Minibinder design against a STAS domain-containing protein

The target is a STAS domain-containing protein from a Leptospiraceae bacterium.

Target sequence: MAFDPELSEEDVIQVEQVDKGIVARILESEVTMFSLPEIRSVLMEIVQKKPTFLILDFARSDYMDSSSIALIFKIQNEILGYQGRFCVTALKPSLKKVLGAVVREDEMAFFETVEEAMQSVTG

Starting binder: SITEEKVEEIAEKVIEEIKSGKSNNKELFEEIIDALEGIKEDPFFGLAKTLKEQIEYFKEGKIDKGIIIDNIELLLFLLKNPEFREKLIDFKNN

Backbone model:
């Protein structure tokens, strides 16, 4: 499929304010170095606001490359810097294995659904 | 290793060059590409391969500098924190 130059932020990531935190849902089925810049821009804006928590949902993503891992790592470090909470949901097992090896086990929470992550950050 | 130490030194310079907005330092970009070619095994092989592609796209103005910086910073983190490297190597072998 050819590149669609009319894509907007609403076409790649959906952002929702929830209580004192934010739920960000990745809408791209393939997350690559070409689709990541807009996602990165939105996520960096979010963390600059220092939400109490950020839930990043990958339920609609079928493919991610190592650039995705680097971005997730960057976002985790930003959130850790202001002592916020960062949750990643619906991550494919192969990527969860890689992330689990490069992050401290108590610094990033993995859940299967946004609802489970919400229970963790609000309970 | 000597290759990983060289990548670490060059990576810091590459980050500074990219942050300055310069893409015309051919010697520096070839130097990091050559150093990354020396990385043959995980956990760094995939990251090194992706980064080589990103550097070529950056030289052509086709990729966001933040994406490259994020990848280089992850590489530097892994190079500077051997305890995470050992976990990744052990995981790969099992």
């Amino acid at each position: 499929m050819a590149f669609d130059p009319e894509l907007s932020e609403e076409d790649v990531i959906q952002v929702e304010q929830v209580d004192k935190g934010i739920v960000a849902r990745i809408l791209e089925s393939e997350v690559t170095m070409f689709s990541l810049p807009e996602i990165r821009s939105v996520l960096m804006e979010i963390v600059q606001k220092k939400p109490t928590f950020l839930i990043l949902d990958f339920a609609r993503s079928d493919y991610m490359d190592s650039s995705s891992i680097a971005l997730i790592f960057k976002i985790q470090n930003e959130i850790l810097g202001y002592q916020g909470r960062f949750c990643v949901t619906a991550l494919k097992p192969s990527l969860k294995k890689v992330l689990g090896a490069v992050v401290r086990e108590d610094e990033m929470a993995f859940f299967e659904t946004v609802e489970e992550a919400m229970q963790s950050v609000t309970g | 290793s000597i290759t990983e130490e060289k990548v670490e030194e060059i990576a810091e310079k590459v980050i500074e060059e990219i942050k300055s907005g310069k893409s015309n330092n051919k010697e520096l970009f070839e130097e990091i590409i050559d150093a990354l070619e020396g990385i043959k095994e995980d956990p760094f092989f995939g990251l090194a391969k992706t980064l080589k592609e990103q550097i070529e796209y950056f030289k052509e103005g086709k990729i966001d500098k933040g994406i490259i910086i994020d990848n280089i910073e992850l590489l530097l983190f892994l190079l500077k924190n051997p305890e995470f490297r050992e976990k990744l190597i052990d995981f790969k072998n099992n």

All structures and outcomes here come from computed predictions, and no affinity has been measured.

Round 1. The starting binder is the first template, the design against which replacements are judged. Its Phe91, in helix 5, rests against target Lys97. If the binder undergoes Phe91→Trp, its complex with the target is predicted to form much less readily. No reliable pose emerges, perhaps because the double ring is too bulky here.

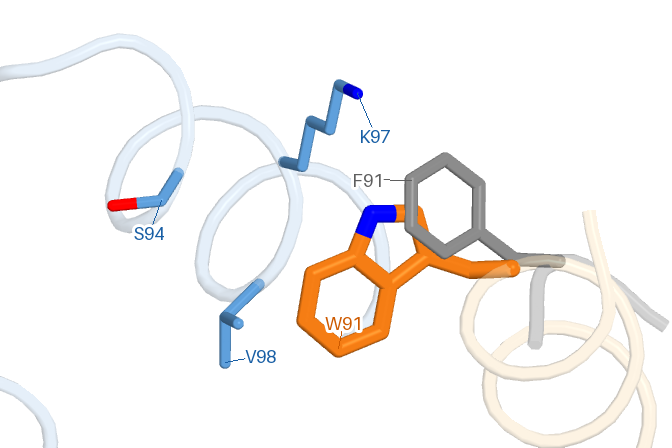
Phe91→Trp beside target Ser94, Lys97 and Val98, with the old side chain gray, the new one orange and target residues blue. The close-ups each come from a single predicted structure, whose polar contacts are dashed; the text goes by what most predictions agree on, which may be fewer bonds.

Round 2. Asp70→Tyr and Phe77→Leu both fall in helix 4. Asp70 makes a salt bridge with target Arg40 and touches Ala70 and Lys74, while Phe77 lies against target Phe73. Carrying both, the binder is greatly impaired in predicted binding. Its placement is uncertain. Losing either the charge pair or the ring-to-ring contact could be responsible.

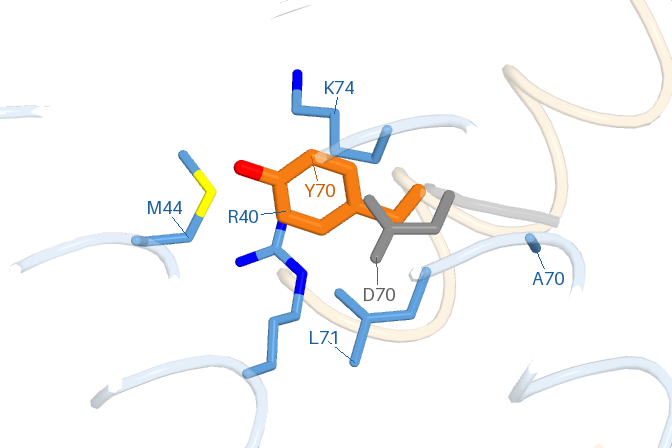
Asp70→Tyr near target Arg40, Ala70 and Lys74.

Round 3. Gly21→Pro alters a binder loop residue with no lasting target contact. My guess from the models is that it leaves binding about unchanged. Pro21 also stays clear, and although binder Ile63, Asp64 and Leu78 lose their contacts, these appear to matter little. The template stays.

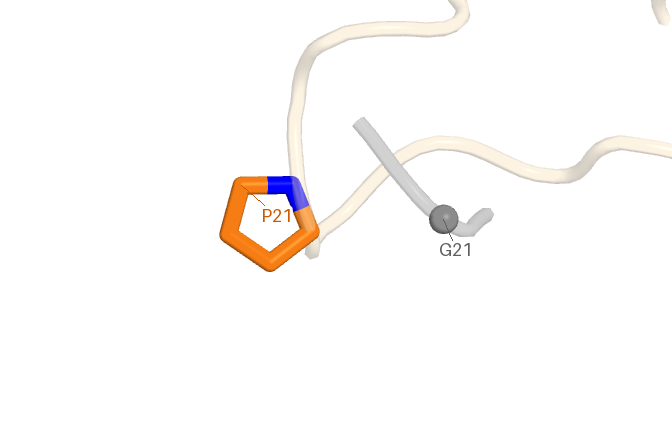
Gly21→Pro, with no target residue near enough to draw.

Round 4. Ile67→Tyr changes a helix 4 residue nestled among target Met33, Leu36, Pro37 and Arg40. The prediction marks this as a much worse binder. No dependable pose is found, suggesting that a long, rigid phenol cannot fit where the compact branched chain sits.

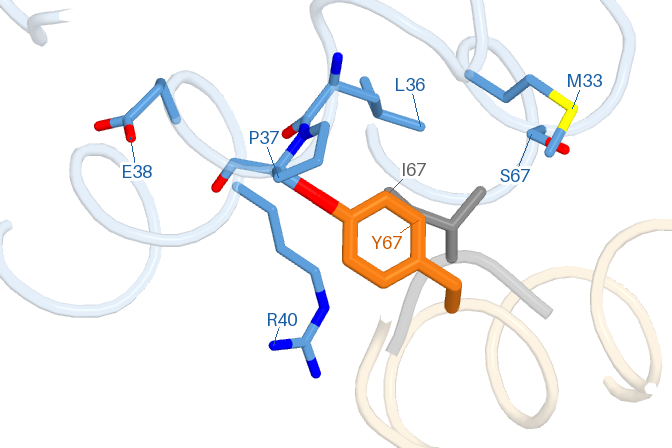
Ile67→Tyr among target Met33, Leu36, Pro37 and Arg40.

Round 5. Gln54→Leu in helix 3 comes with Ile63→Leu in a loop. Both original residues touch target Met33, and Gln54 also hydrogen-bonds to target Ser67. With these replacements, the complex is expected to form far less readily. The models settle on no clear arrangement. Leucine cannot make the glutamine's hydrogen bond, though the altered branching at 63 may also contribute.

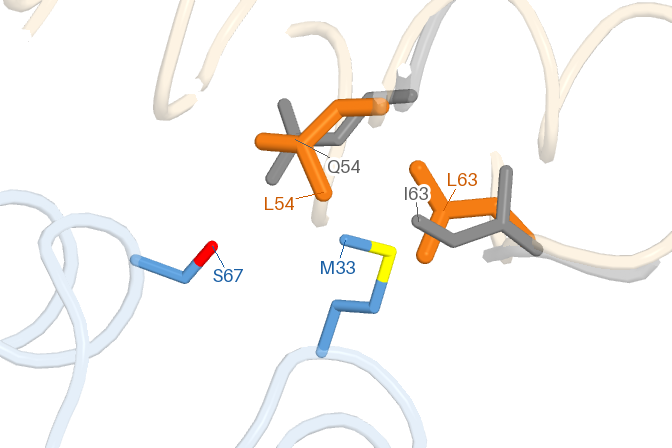
Gln54→Leu and Ile63→Leu near target Met33 and Ser67.

Round 6. Asp70→Ser changes the partner of target Arg40, and Leu88→Pro changes a helix 5 residue touching target Ala101 and Val102. Relative to the template, the binder is severely impaired in modelled binding. It has no trustworthy pose. Serine lacks the charge and proline tends to break helices, so either could explain this.

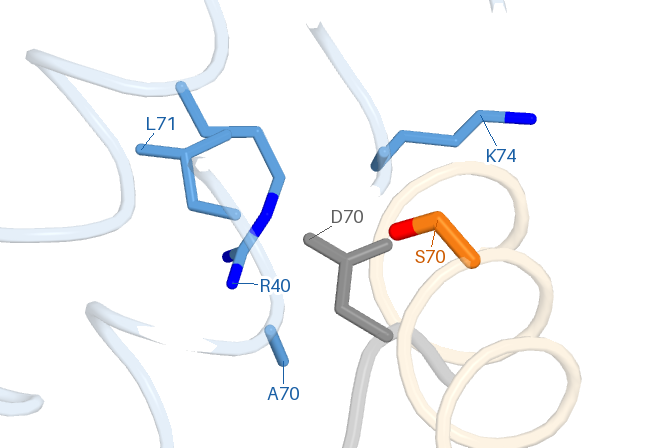
Asp70→Ser near target Arg40, Ala70 and Lys74.

Round 7. Phe84→Leu acts in helix 5, where the ring leans on target Val102 and Arg104. My reading of the prediction is that it weakens binding greatly. The variant cannot be placed reliably. Leucine remains hydrophobic, so shape may matter more here than hydrophobicity alone.

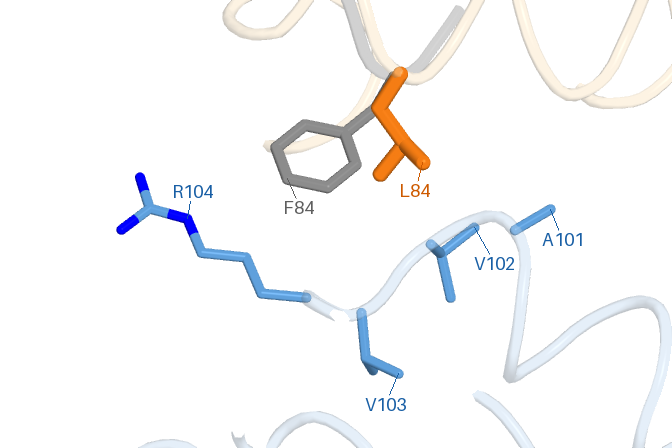
Phe84→Leu beside target Ala101, Val102 and Arg104.

Round 8. Phe84→Tyr adds a hydroxyl to that same ring beside target Val102 and Arg104. The computed verdict is a far worse binder. Again no pose is convincing. An aromatic ring is evidently not sufficient, and this template may have no room for the extra hydroxyl.

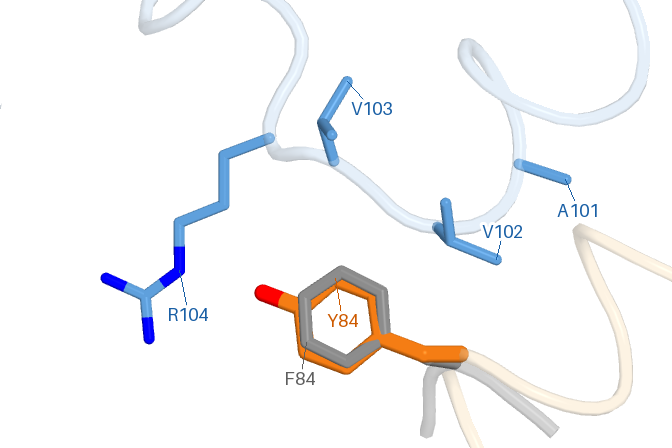
Phe84→Tyr beside target Ala101, Val102 and Arg104.

Round 9. Asn71→Met changes a helix 4 residue touching target Ala70, and Lys92→Leu changes a helix 5 residue with no regular target contact. If the binder undergoes both, the complex is predicted to form more readily. Met71 reaches target Ser66 as well as Ala70, while Leu92 stays off the target. Binder Ile63 gains target Pro37, and binder Asp64, Leu78 and Phe91 give up earlier contacts. Methionine's flexible, nonpolar chain may cover these small target residues better, but leucine could help through the binder's own fold. Both replacements enter the template.

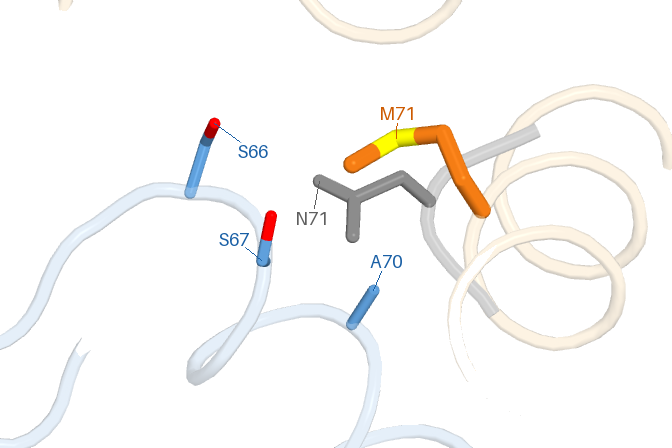
Asn71→Met near target Ser66, Ser67 and Ala70.

Round 10. Ile67→Ala shortens a side chain that now rests on target Leu36. Carrying it, the binder is heavily impaired in predicted binding. Ala67 only grazes target Arg40, binder Ile63 leaves target Pro37, and binder Asp70 loses target Lys74. Taken with the tyrosine result, this suggests a space that needs a medium-sized hydrophobic residue.

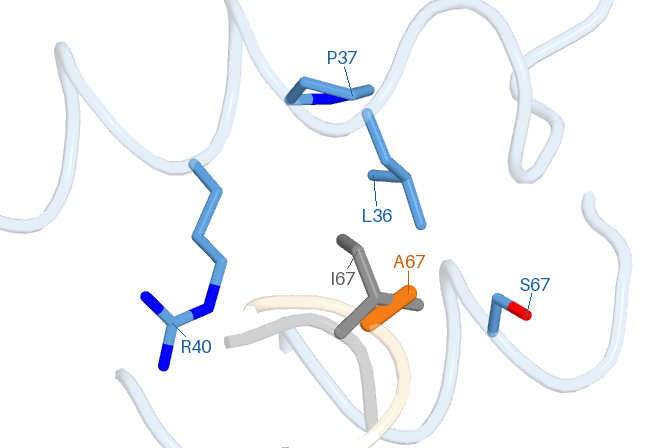
Ile67→Ala near target Leu36, Pro37 and Arg40.

Round 11. Lys19→Glu alters a helix 1 residue away from the target, and Asp64→Arg alters a loop residue that brushes target Pro37. I expect from the models that the pair weakens binding sharply. No credible pose results. Arg64 might be repelled by target Arg40, although the charge reversal at 19 cannot be excluded as a cause.

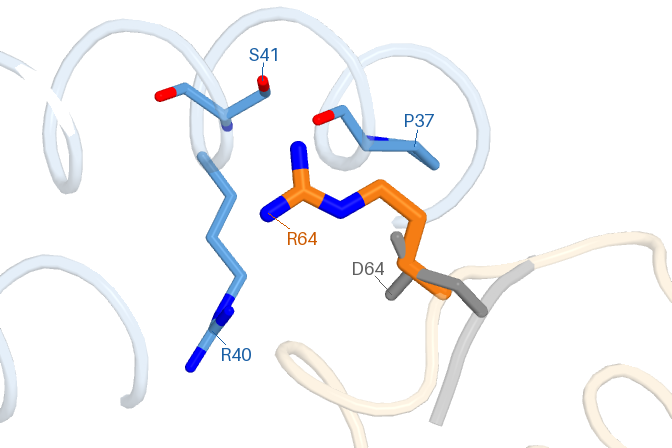
Asp64→Arg near target Pro37, Arg40 and Ser41.

Round 12. Asp70→Gln is paired with Lys87→Ile in helix 5. Asp70 bridges to target Arg40, and Lys87 touches target Ala101. The prediction points to a much worse binder. It docks differently: Gln70 meets target Phe73 and hydrogen-bonds to Gln76 and Asn77, while Ile87 lies on target Ser94 and Lys97. The salt bridge may help fix the original orientation, but the two replacements are not separated.

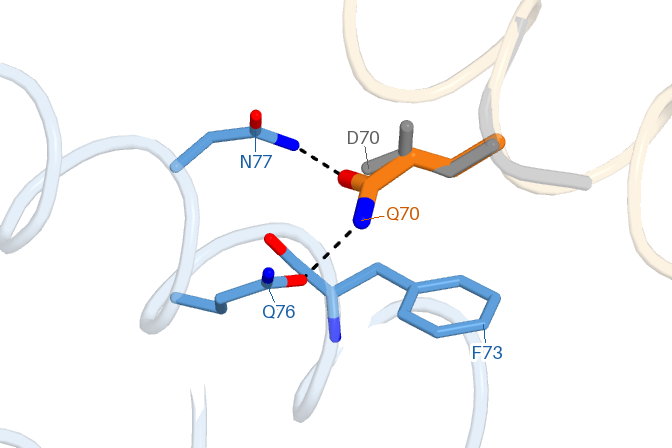
Asp70→Gln near target Phe73, Gln76 and Asn77.

Round 13. Ile63→Lys changes the loop residue covering target Met33 and Pro37. With this replacement, the complex is predicted to form less readily. Lys63 holds no consistent contact, and binder Met71 slips off target Ser66. A charged chain probably suits this nonpolar patch poorly.

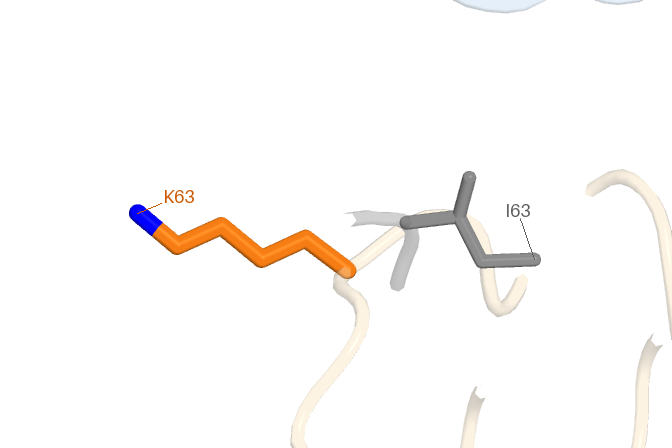
Ile63→Lys, with no target residue close enough to show.

Round 14. Asp70→Glu lengthens the acid facing target Arg40, and Phe91→Val shrinks a residue now touching target Val98. Carrying both, the binder is impaired in computed binding. Glu70 keeps the salt bridge and the other contacts of aspartate, whereas Val91 falls out of reach. Binder Gln54 loses its bond to target Ser67, and binder Ile63 leaves target Pro37. The missing ring is a plausible cause, though the longer acid could also nudge the interface.

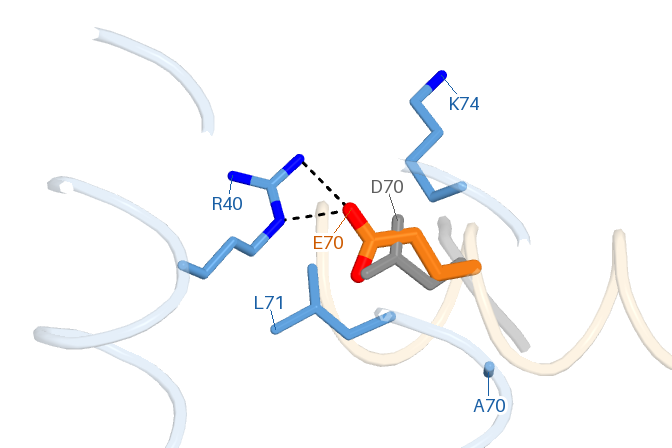
Asp70→Glu near target Arg40, Ala70 and Lys74.

Round 15. Glu73→Lys in helix 4 accompanies Phe84→His. Glu73 forms a salt bridge with target Lys74, and Phe84 now just skims target Ala101. My guess from the prediction is that binding stays about the same. Lys73 sits near the like charge of target Lys74, binder Asp70 packs less against target Arg40, and His84 hydrogen-bonds to the backbone of target Ala101. That bond may offset the lost charge pair, or neither may count for much. Histidine's small, flat ring may also fit where leucine and tyrosine do not, though the templates differ. Neither replacement is kept.

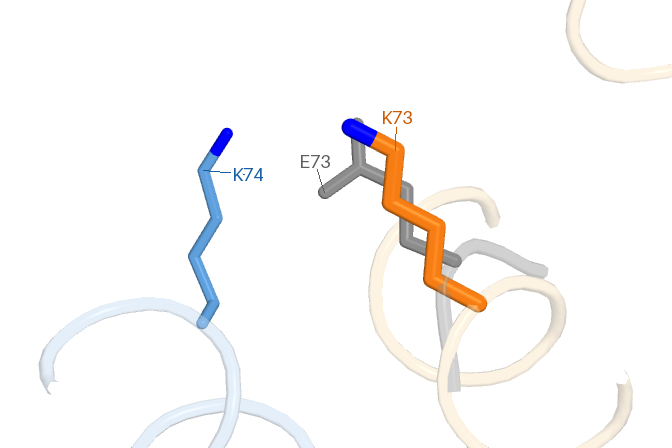
Glu73→Lys beside target Lys74.

Round 16. Thr50→Leu in helix 3 comes with Leu88→Ile. Thr50 lightly touches target Ser66 and Ser67, and Leu88 grazes target Val102. The models label this probably a neutral change. Leu50 remains marginal and Ile88 meets target Val98. Binder Glu53 and Phe84 pick up target Met33 and Val102 respectively, while binder Met71 loses target Ser66. These small trades seem to cancel, and the template stands.

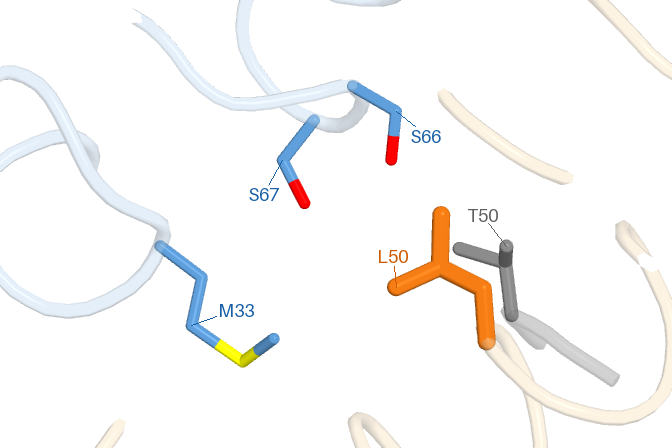
Thr50→Leu near target Met33, Ser66 and Ser67.

Round 17. Phe91→Tyr adds a hydroxyl to the ring resting on target Val98. If the binder undergoes this replacement, the complex is expected to form more readily. Tyr91 keeps target Val98, adds Ile69 and hydrogen-bonds to the backbone of target Met64, although binder Asp70 again packs less against target Arg40. Tyrosine seems to supply both reach and a well-placed donor, where valine is too short and tryptophan, tried on the first template, may be too wide. This becomes the template.

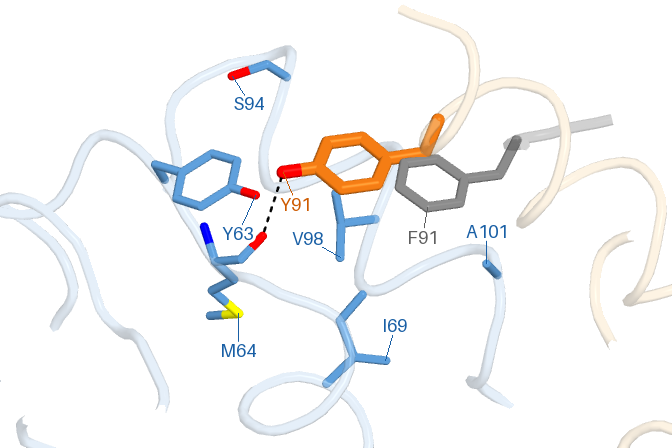
Phe91→Tyr near target Met64, Ile69 and Val98.

Round 18. Phe77→Ile changes a ring that now spans target Phe73 and Val102. Against the template, the binder is greatly impaired in predicted binding. Ile77 retains only target Phe73. Binder Met71 gains target Ala70 and binder Asn81 bonds to the backbone of target Ala101, but binder Phe84 and Lys87 leave that alanine and Tyr91 loses its hydrogen bond. The broad ring probably helps seat helix 5, which would also fit the leucine result in round 2.

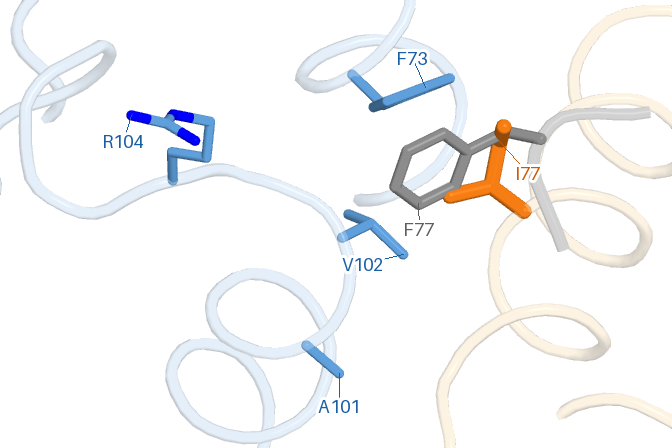
Phe77→Ile near target Phe73, Ala101 and Val102.

Round 19. Asp64→Glu in the loop and Asp90→Glu in helix 5 lengthen acids that have no persistent target contact. My reading is that they weaken predicted binding. Glu64 reaches target Pro37 and Glu90 stays clear, so the contacts do not explain the loss. The template is retained.

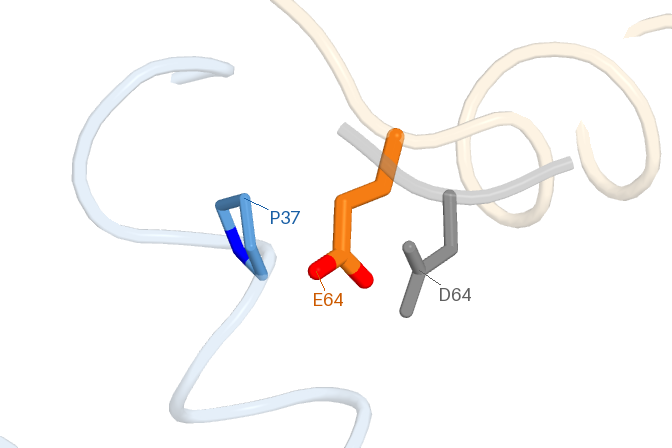
Asp64→Glu beside target Pro37.

The best design is the round 17 template, carrying Asn71→Met, Phe91→Tyr and Lys92→Leu. It is predicted to bind far better than the start, with a confidently modelled interface.

Final binder: SITEEKVEEIAEKVIEEIKSGKSNNKELFEEIIDALEGIKEDPFFGLAKTLKEQIEYFKEGKIDKGIIIDMIELLLFLLKNPEFREKLIDYLNN

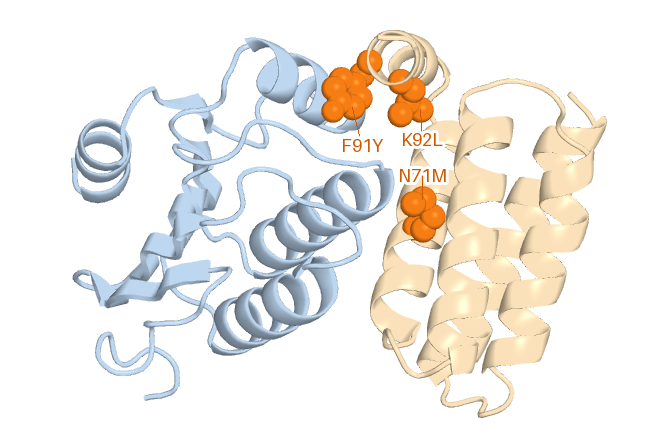
The final complex, with the target pale blue, the binder pale orange and the side chains that differ from the start as orange spheres.

For this target, the predictions favor a largely hydrophobic face on binder helix 4, supported by helices 3 and 5. Single replacements give the clearest guidance: a medium branched chain at binder 67 against target Leu36 and Pro37, a nonpolar residue at 63 beside it, phenylalanine at 77 across target Phe73 and Val102, and tyrosine at 91 to cover target Ile69 and Val98 while bonding to the Met64 backbone.

Paired replacements suggest, less firmly, keeping binder Asp70 opposite target Arg40, Gln54 at target Ser67, and Met71 near target Ser66 together with Leu92. Binder Leu74 contacts target Ala70, Phe73 and Val102 but is untested. Binder positions 50 and 73 appear more tolerant.

The models argue against alanine or tyrosine at binder 67, lysine at 63, isoleucine at 77, leucine or tyrosine at 84, and tryptophan at 91. Proline within helix 5 and a positive charge at 64 are also suspect, though neither is tried alone.